The target is the Cd(II)/Pb(II)-responsive transcriptional regulator.

Target sequence: MLIGELAKRTGCDTATIRFYERERLLPAPGRSEAGYRLYSQEHDTRLRFILRCRQLGMRLHEIRQLQELQTHPNRACDDIDALLERHIALVRQRITALNELEIKLHELRGCCRQKTKVGECGILTALTLPGAM

Starting binder: GRAERAERRELARAARRFERLDQSGRASRREIVDALDRAFDAAERVVRRDPRRAARLAELREFWRDFKRIYLAGGQQATDYLIDFVELLLEL

Co-folded model of the target and the binder:
């Protein structure tokens, strides 16, 4: 398949697909007689794996580590456990920050019960003041 | 040499400035792009006397140009790719 079809099937833009190919997270594609890149089902499968890792917030070097572990299935899982523990800690930090944001939004919501002019709105006044966030 | 060590310290400073702006959550997209452009400029000084690393940097700058355009247009491209560029620059 051409890069445009791979991009459509996966939802990954072509610039990102070429970036992953160049960074060797994807194997080199084949070439058509016209010289266009030809991608296979293996490329689709590997790209979907990369995209799932990205959804977990993983960086390139971490994705490379997971790809290497996939090619050596008899290795100990200790490195995977350490990587997952780090990402779980990052997720917990994000959850805490989102909970604090939710609390702040409720407080801002309580600043103004009447919707009049924008200049008189307590919500906008609170957002303007230092320390509102 | 001594000159290269100084240039690498400048690159590390540019990378840390990008990271602080990114982590603050308050920087505009233009400010983030400017910080990463400065990191690329610092990396260019590090590699200018090494043709292989200079060619590698030129390649990264081509990819950055595409991502920068999408990012400034408000695209859904994740901030995660910005950090990847910084890591790749530090590896030069």
């Amino acid at each position: 398949m051409l890069i445009g079809e791979l991009a459509k099937r996966t939802g990954c833009d072509t610039a990102t697909i070429r970036f992953y190919e160049r960074e060797r997270l994807l194997p080199a594609p084949g070439r058509s007689e016209a010289g266009y890149r030809l991608y296979s089902q293996e490329h689709d499968t590997r790209l979907r794996f990369i995209l799932r890792c990205r959804q977990l917030g993983m960086r390139l070097h971490e994705i490379r580590q997971l790809q290497e572990l996939q090619t050596h299935p008899n290795r100990a899982c200790d490195d995977i456990d350490a990587l997952l523990e780090r990402h779980i800690a990052l997720v917990r930090q994000r959850i805490t920050a989102l909970n604090e944001l939710e609390i702040k939004l409720h407080e801002l919501r309580g600043c103004c019960r009447q919707k009049t002019k924008v200049g008189e709105c307590g919500i906008l006044t609170a957002l303007t003041l230092p320390g509102a966030m | 040499g001594r000159a290269e060590r100084a240039e690498r310290r400048e690159l590390a400073r540019a990378a840390r400035r990008f990271e602080r702006l990114d982590q603050s959550g308050r920087a505009s997209r233009r400010e983030i792009v400017d910080a990463l452009d400065r990191a690329f400029d610092a990396a260019e000084r590090v590699v200018r006397r090494d043709p292989r690393r200079a060619a590698r940097l030129a390649e990264l700058r081509e990819f950055w140009r595409d991502f920068k355009r999408i990012y400034l247009a408000g695209g859904q491209q994740a901030t995660d790719y910005l950090i990847d560029f910084v890591e790749l620059l530090l590896e030069l």

All structures and outcomes here are computed predictions, and none has been tested by experiment.

## Variant 1: D80W

The starting binder served as the template, the design that each variant was built on and compared with. Its D80, on helix 4, only grazed the target's R54 and G57. The D80W variant's predicted affinity rose above the template's, and it became the new template.

W80 lay against the target's R54 and Q55, while the binder's Q77 lost a hydrogen bond to target D13. A broad indole ring can cover the aliphatic stems of long polar side chains, which probably outweighed that loss.

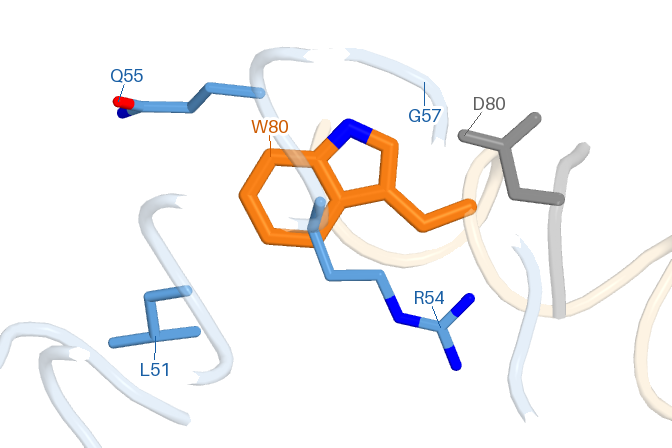
D80W near target R54, Q55 and G57, with the old side chain in gray, the new one in orange and target residues in blue. These views use one predicted model apiece and draw its polar contacts as dashes; the discussion ignores those that don't recur across predictions.

## Variant 2: F63V

The binder's F63, on helix 3, rested against target R18, F19 and R22. The F63V mutant was expected to bind far less avidly than the template and was dropped.

No reliable binding pose emerged. Valine is short and branched, so it probably could not fill the space the ring had occupied.

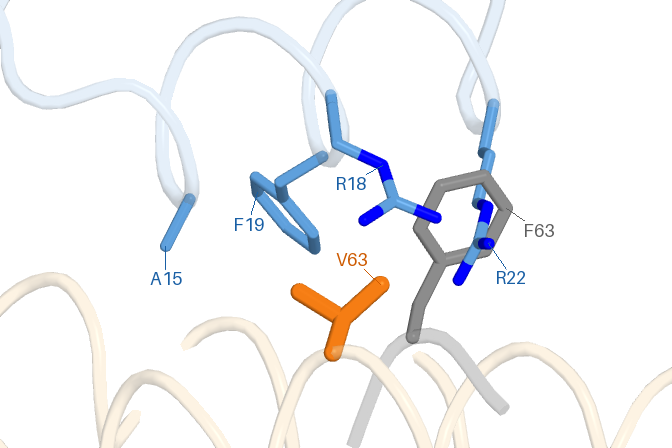
F63V with target A15, R18, F19 and R22.

## Variant 3: F63M

F63M put a flexible side chain in place of the same ring beside target R18, F19 and R22. With this replacement, the target was predicted to find the binder a looser partner, and the template stayed.

M63 reached F19 and R22 but not R18. The binder's E59 also stopped lying against target R22, and its Y81 lost a hydrogen bond to target Y20. Methionine supplied hydrophobic bulk but apparently could not substitute for a flat aromatic face.

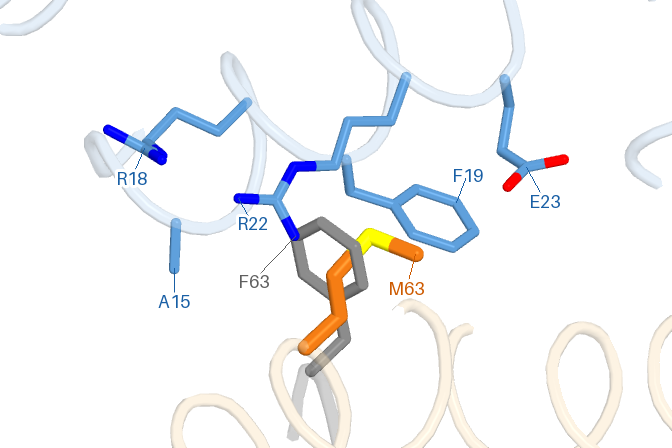
F63M with target R18, F19, R22 and E23.

## Variant 4: F63L+D66E+F67L

On the binder's helix 3, F63 met target R18, F19 and R22, D66 brushed A15, and F67 covered A15, T16 and F19. The F63L+D66E+F67L variant's computed affinity sank far below the template's, and it was set aside.

The complex had no trustworthy pose. Removing both rings around target F19 was a plausible cause, although the effect of D66E could not be separated out.

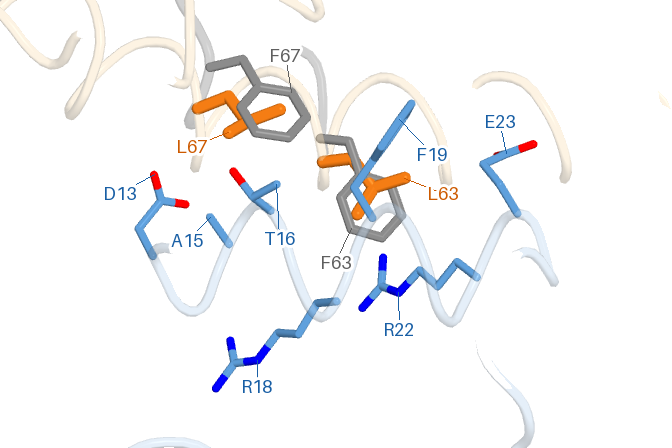
F63L and F67L with target A15, T16, R18, F19 and R22.

## Variant 5: R26D+F63L

The binder's R26 sat in a loop with no lasting target contact, while F63 spanned target R18, F19 and R22. The R26D+F63L mutant was predicted to bind less avidly than the template, which was kept.

D26 also stayed off the target. Like methionine before it, L63 held F19 and R22 but missed R18. This again suggested a need for the ring, though R26D may have contributed.

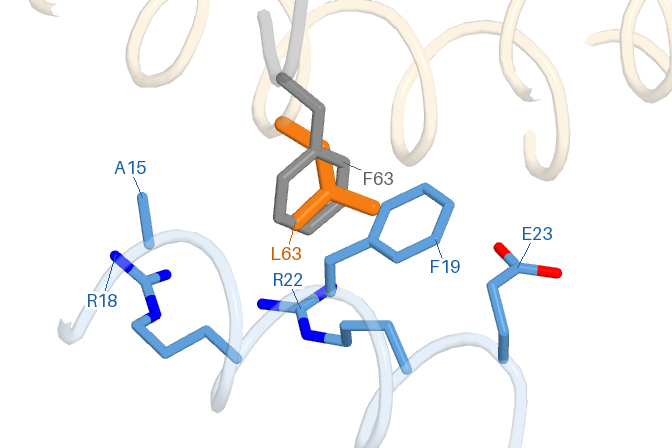
F63L with target R18, F19, R22 and E23.

## Variant 6: E44D+E87D

The binder's E44, on helix 2, made no regular target contact. E87, on helix 4, lay along target R59, formed a salt bridge with it and hydrogen-bonded to H61. With E44D+E87D built in, the target was predicted to find the binder a tighter partner, and this became the template.

D87 kept both interactions with R59 but gave up the bond to H61, and D44 remained uninvolved. A shorter acid may pay less entropy to hold a salt bridge, but the contacts did not explain the gain, and neither replacement was tried alone.

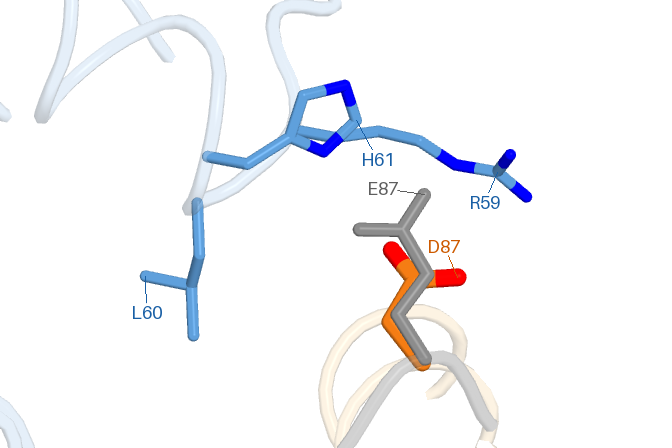
E87D with target R59, L60 and H61.

## Variant 7: W80M+V86A

In this template, the binder's W80 made a backbone hydrogen bond with target R54, and V86, also on helix 4, had no stable target contact. The W80M+V86A variant's predicted affinity climbed above the template's, so both replacements were carried forward.

M80 only skimmed target D13 and T16, and A86 made no lasting contact. However, the binder's T79 now lay against target C12 and hydrogen-bonded to D13, including its backbone, while D66 lost a salt bridge to target R18. The benefit may have come from this resettling of helix 4 more than from methionine itself.

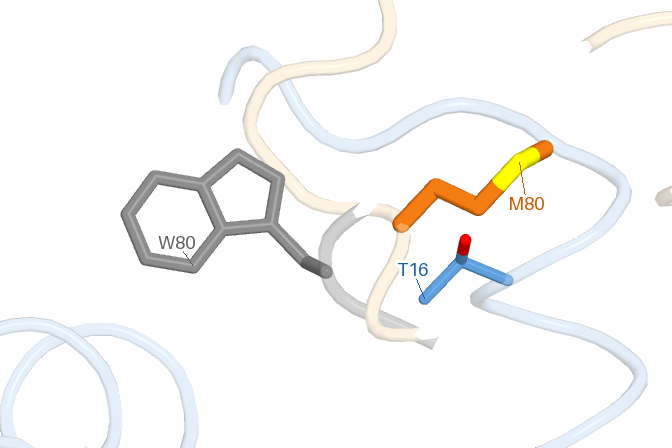
W80M near target T16, with the old binder superimposed on the new pose.

## Variant 8: E59D+F85D

The binder's E59, on helix 3, lay along target R22 and formed a salt bridge with it. F85, on helix 4, leaned on target F19. The E59D+F85D mutant was expected to bind much less avidly than the template and was discarded.

D59 kept the salt bridge without the side-by-side packing, and D85 scarcely reached F19. The binder's T79 lost its hold on target C12 and D13, although M80 gained contact with target R54 and Y81 with T16. Both shortening the acid and placing a charge beside a hydrophobic ring could have been costly.

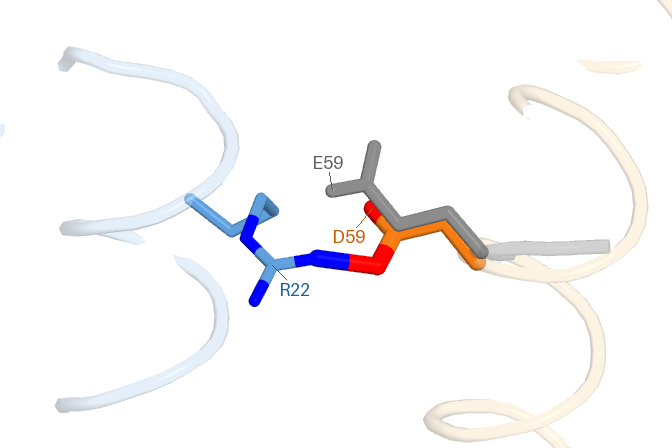
E59D with target R22.

## Variant 9: E59K+F67Y+Y81F

The binder's E59 paired with target R22, F67 covered A15, T16 and F19, and Y81 rested on R54. Given E59K+F67Y+Y81F, the target was predicted to find the binder a far looser partner, and the template stood.

No dependable pose was found. Lysine would be expected to repel R22, and tyrosine's hydroxyl might fit poorly in a snug site, but no single replacement could be blamed.

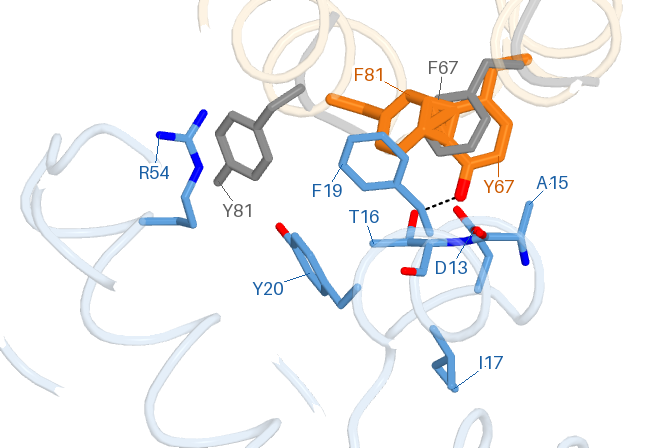
F67Y and Y81F with target A15, T16, F19, Y20 and R54.

## Variant 10: M80W+Y81N+F85L

On the binder's helix 4, M80 lightly touched target D13 and T16, Y81 rested on R54, and F85 met F19. The M80W+Y81N+F85L variant's modelled affinity exceeded the template's, and it took over as template.

The pose shifted. W80 now spread across target R54, G57, M58 and R59, N81 hydrogen-bonded to T16, and L85 maintained contact with F19. The binder's T79 let go of target C12 and D13. Smaller residues at 81 and 85 may have let tryptophan settle more fully than before, which would make its value depend on its neighbours. The credit belonged to the combination.

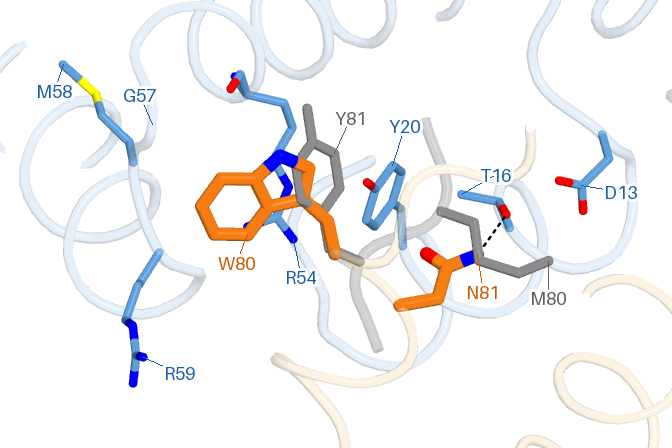
M80W and Y81N with target T16, R54, G57, M58 and R59, the old binder superimposed on the new pose.

## Variant 11: L11A+W64L

Neither the binder's L11, on helix 1, nor its W64, on helix 3, consistently touched the target. The L11A+W64L mutant was predicted to bind less avidly than the template and was not kept.

The new residues stayed clear of the target too, so the contacts offered no explanation. Shrinking these hydrophobic side chains may have loosened the binder's own fold.

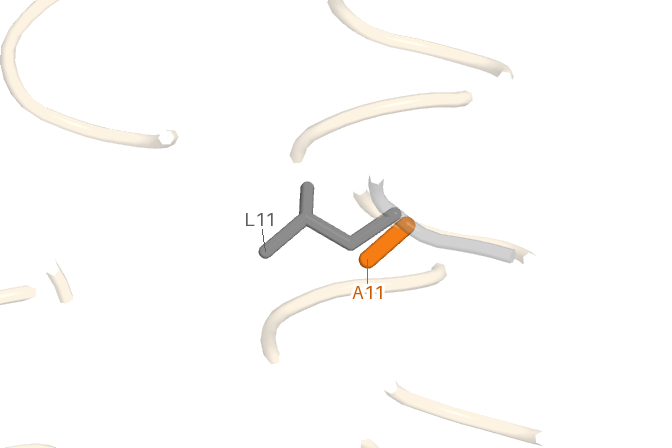
L11A, with the old binder superimposed on the new pose and no target residue near enough to be drawn.

## Variant 12: I70L

The binder's I70, on helix 3, grazed target D13 and A15. With I70L, the target was predicted to find the binder an essentially unchanged partner, and the template was retained.

L70 made the same faint contacts. At this edge of the interface, the side chain's branching seemed to matter little.

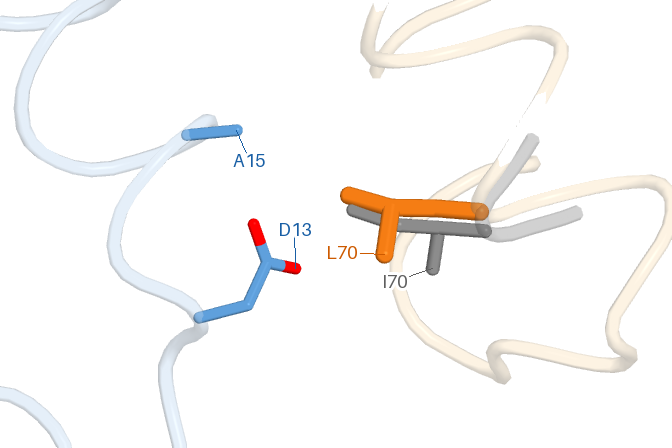
I70L with target D13 and A15.

## Variant 13: E59D+F67Y

The binder's E59 lay against target R22 in a salt bridge, and F67 covered A15, T16 and F19. The E59D+F67Y variant's predicted affinity fell far below the template's, and it was rejected.

D59 had only a backbone hydrogen bond with R22, and Y67 retained only A15. The binder's F63 slid from target R18 and R22 toward A15, while E62 picked up the salt bridge to R22. Two chemically conservative replacements had apparently unseated helix 3, though their shares were unknown.

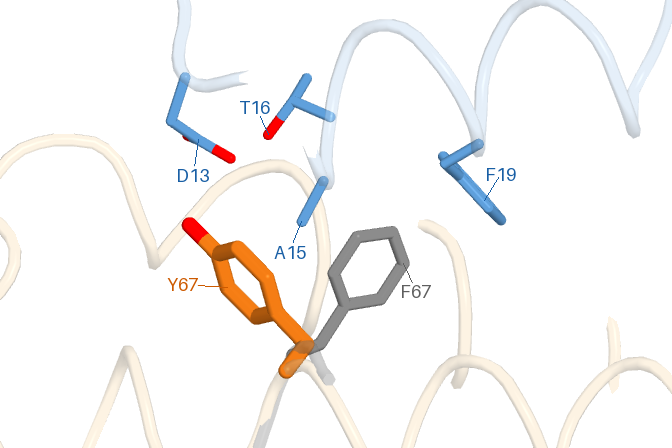
F67Y with target D13, A15, T16 and F19.

## Variant 14: R56E+E59P

The binder's R56, on helix 3, formed a salt bridge with target E23 while sitting near the like-charged R22, which was E59's partner. The R56E+E59P mutant was expected to bind far less avidly than the template, which remained in place.

E56 made no lasting contact, and P59 touched R22 but had no charge to offer it. The binder's F63 again left target R18 and R22 for A15, F67 and I70 met target D13, and E19 lost a salt bridge to target R59. The broken charge pairs, perhaps with proline distorting the helix, probably outweighed any relief of repulsion.

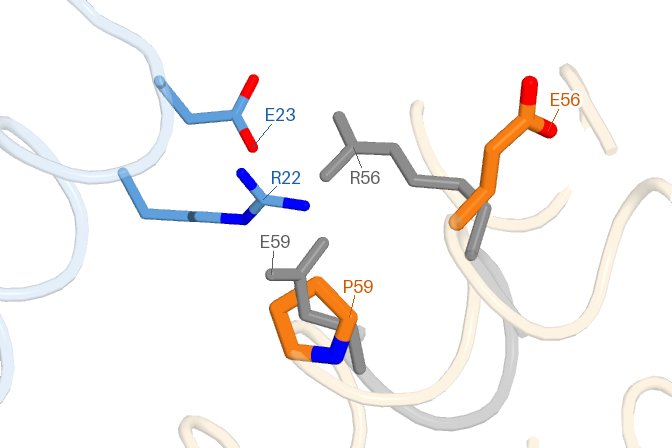
R56E and E59P with target R22 and E23.

## Variant 15: E59S+D87N

The binder's E59 and D87 formed salt bridges with target R22 and R59, respectively. With E59S+D87N, the target was predicted to find the binder a much looser partner, so the template was unchanged.

Each neutral residue hardly reached its arginine. The binder's E62 paired with target R22 instead, but F63 lost target R18, E19 lost target R59, and R56 came near the like-charged target R64. Hydrogen-bonding groups seemed to be poor substitutes for negative charge here.

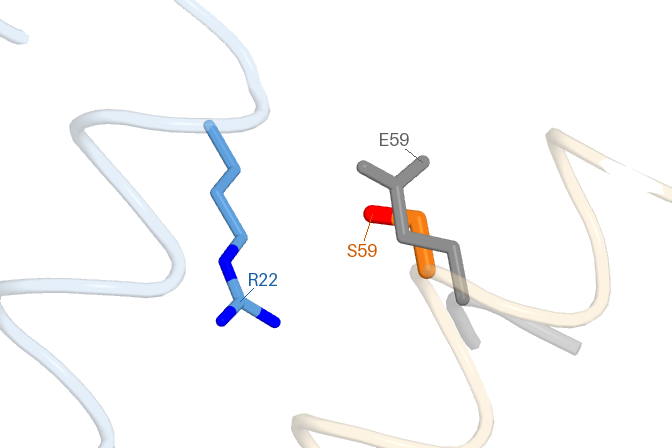
E59S with target R22.

## Variant 16: E59D+F63L+N81S

The binder's E59 paired with target R22, F63 spanned R18, F19 and R22, and N81 hydrogen-bonded to T16. The E59D+F63L+N81S variant's computed affinity dropped far below the template's, and it was abandoned.

D59 and S81 only brushed their former partners, L63 missed R18, and the binder's W80 lost target M58. Each new side chain was smaller than the old one and probably fell short of its partners.

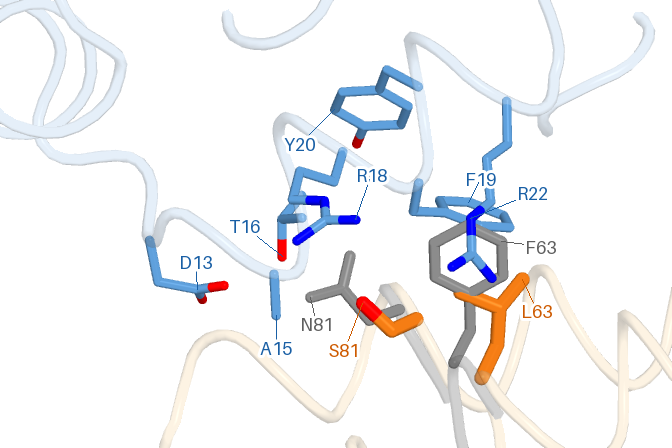
F63L and N81S with target T16, R18, F19 and R22.

## Variant 17: E4T+I70L+T79A

The binder's E4, on helix 1, and T79, on helix 4, had no persistent target contact, while I70 skimmed D13 and A15. The E4T+I70L+T79A mutant was predicted to bind about as avidly as the template and was not adopted.

The replaced positions stayed peripheral. The binder's W80 traded target G57 and M58 for Q55 and a backbone hydrogen bond with R54. Its Q77 bonded to the backbone of target D13, and L88 lost target L60. These changes appeared to cancel out.

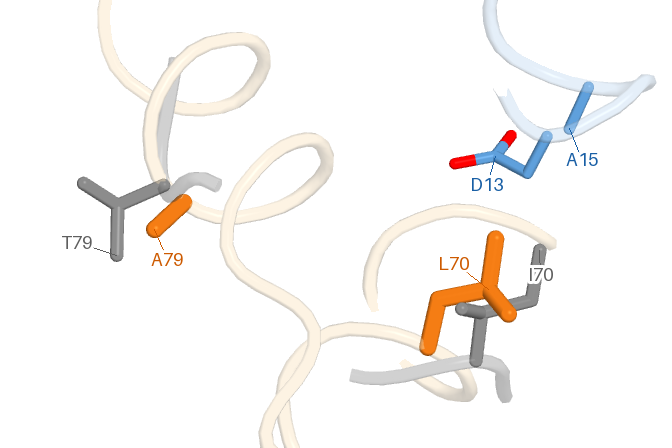
I70L and T79A near target D13 and A15.

## The final design

The best design was variant 10, which differed from the start by E44D+D80W+Y81N+F85L+V86A+E87D. Its interface was modelled with confidence, and it was predicted to bind far better than the starting binder.

Final binder: GRAERAERRELARAARRFERLDQSGRASRREIVDALDRAFDAADRVVRRDPRRAARLAELREFWRDFKRIYLAGGQQATWNLIDLADLLLEL

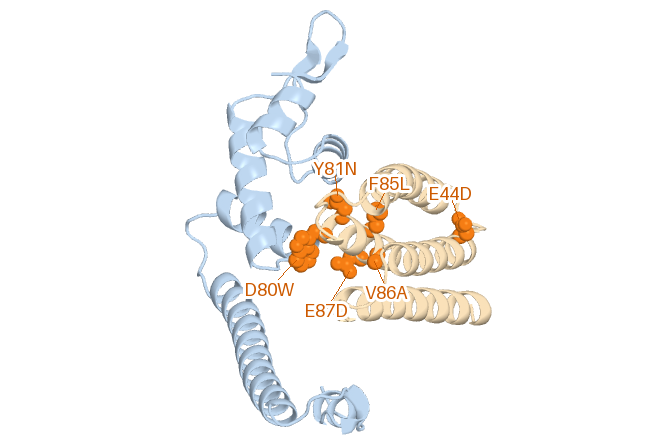
The final complex, with the target in pale blue, the binder in pale orange and the side chains that differ from the start as orange spheres.

The predictions favored a hydrophobic cluster around target F19, built from the binder's F63 and F67 on helix 3 and L85 and L88 on helix 4. Position 63 had the clearest need, a phenylalanine ring that also reached target R18 and R22. Phenylalanine looked preferable at 67 too, although that position was never changed alone. In the final pose, the binder's W80 covered target R54 and G57 through R59, and N81 offered a hydrogen bond to T16.

Around this cluster, the predictions favored acids facing the target's arginines: binder E59 with R22, D66 with R18, D84 with R54, and D87 and E19 with R59. The binder's R56 answered target E23. Glutamate's length and charge both seemed important at 59, since every variant that replaced it fared far worse, albeit always with other replacements. At 87, aspartate sufficed.

The predictions argued against smaller or nonaromatic residues at 63. Less directly, they argued against tyrosine or leucine at 67, an acid at 85, removing the salt bridges, and trimming large hydrophobic residues away from the interface.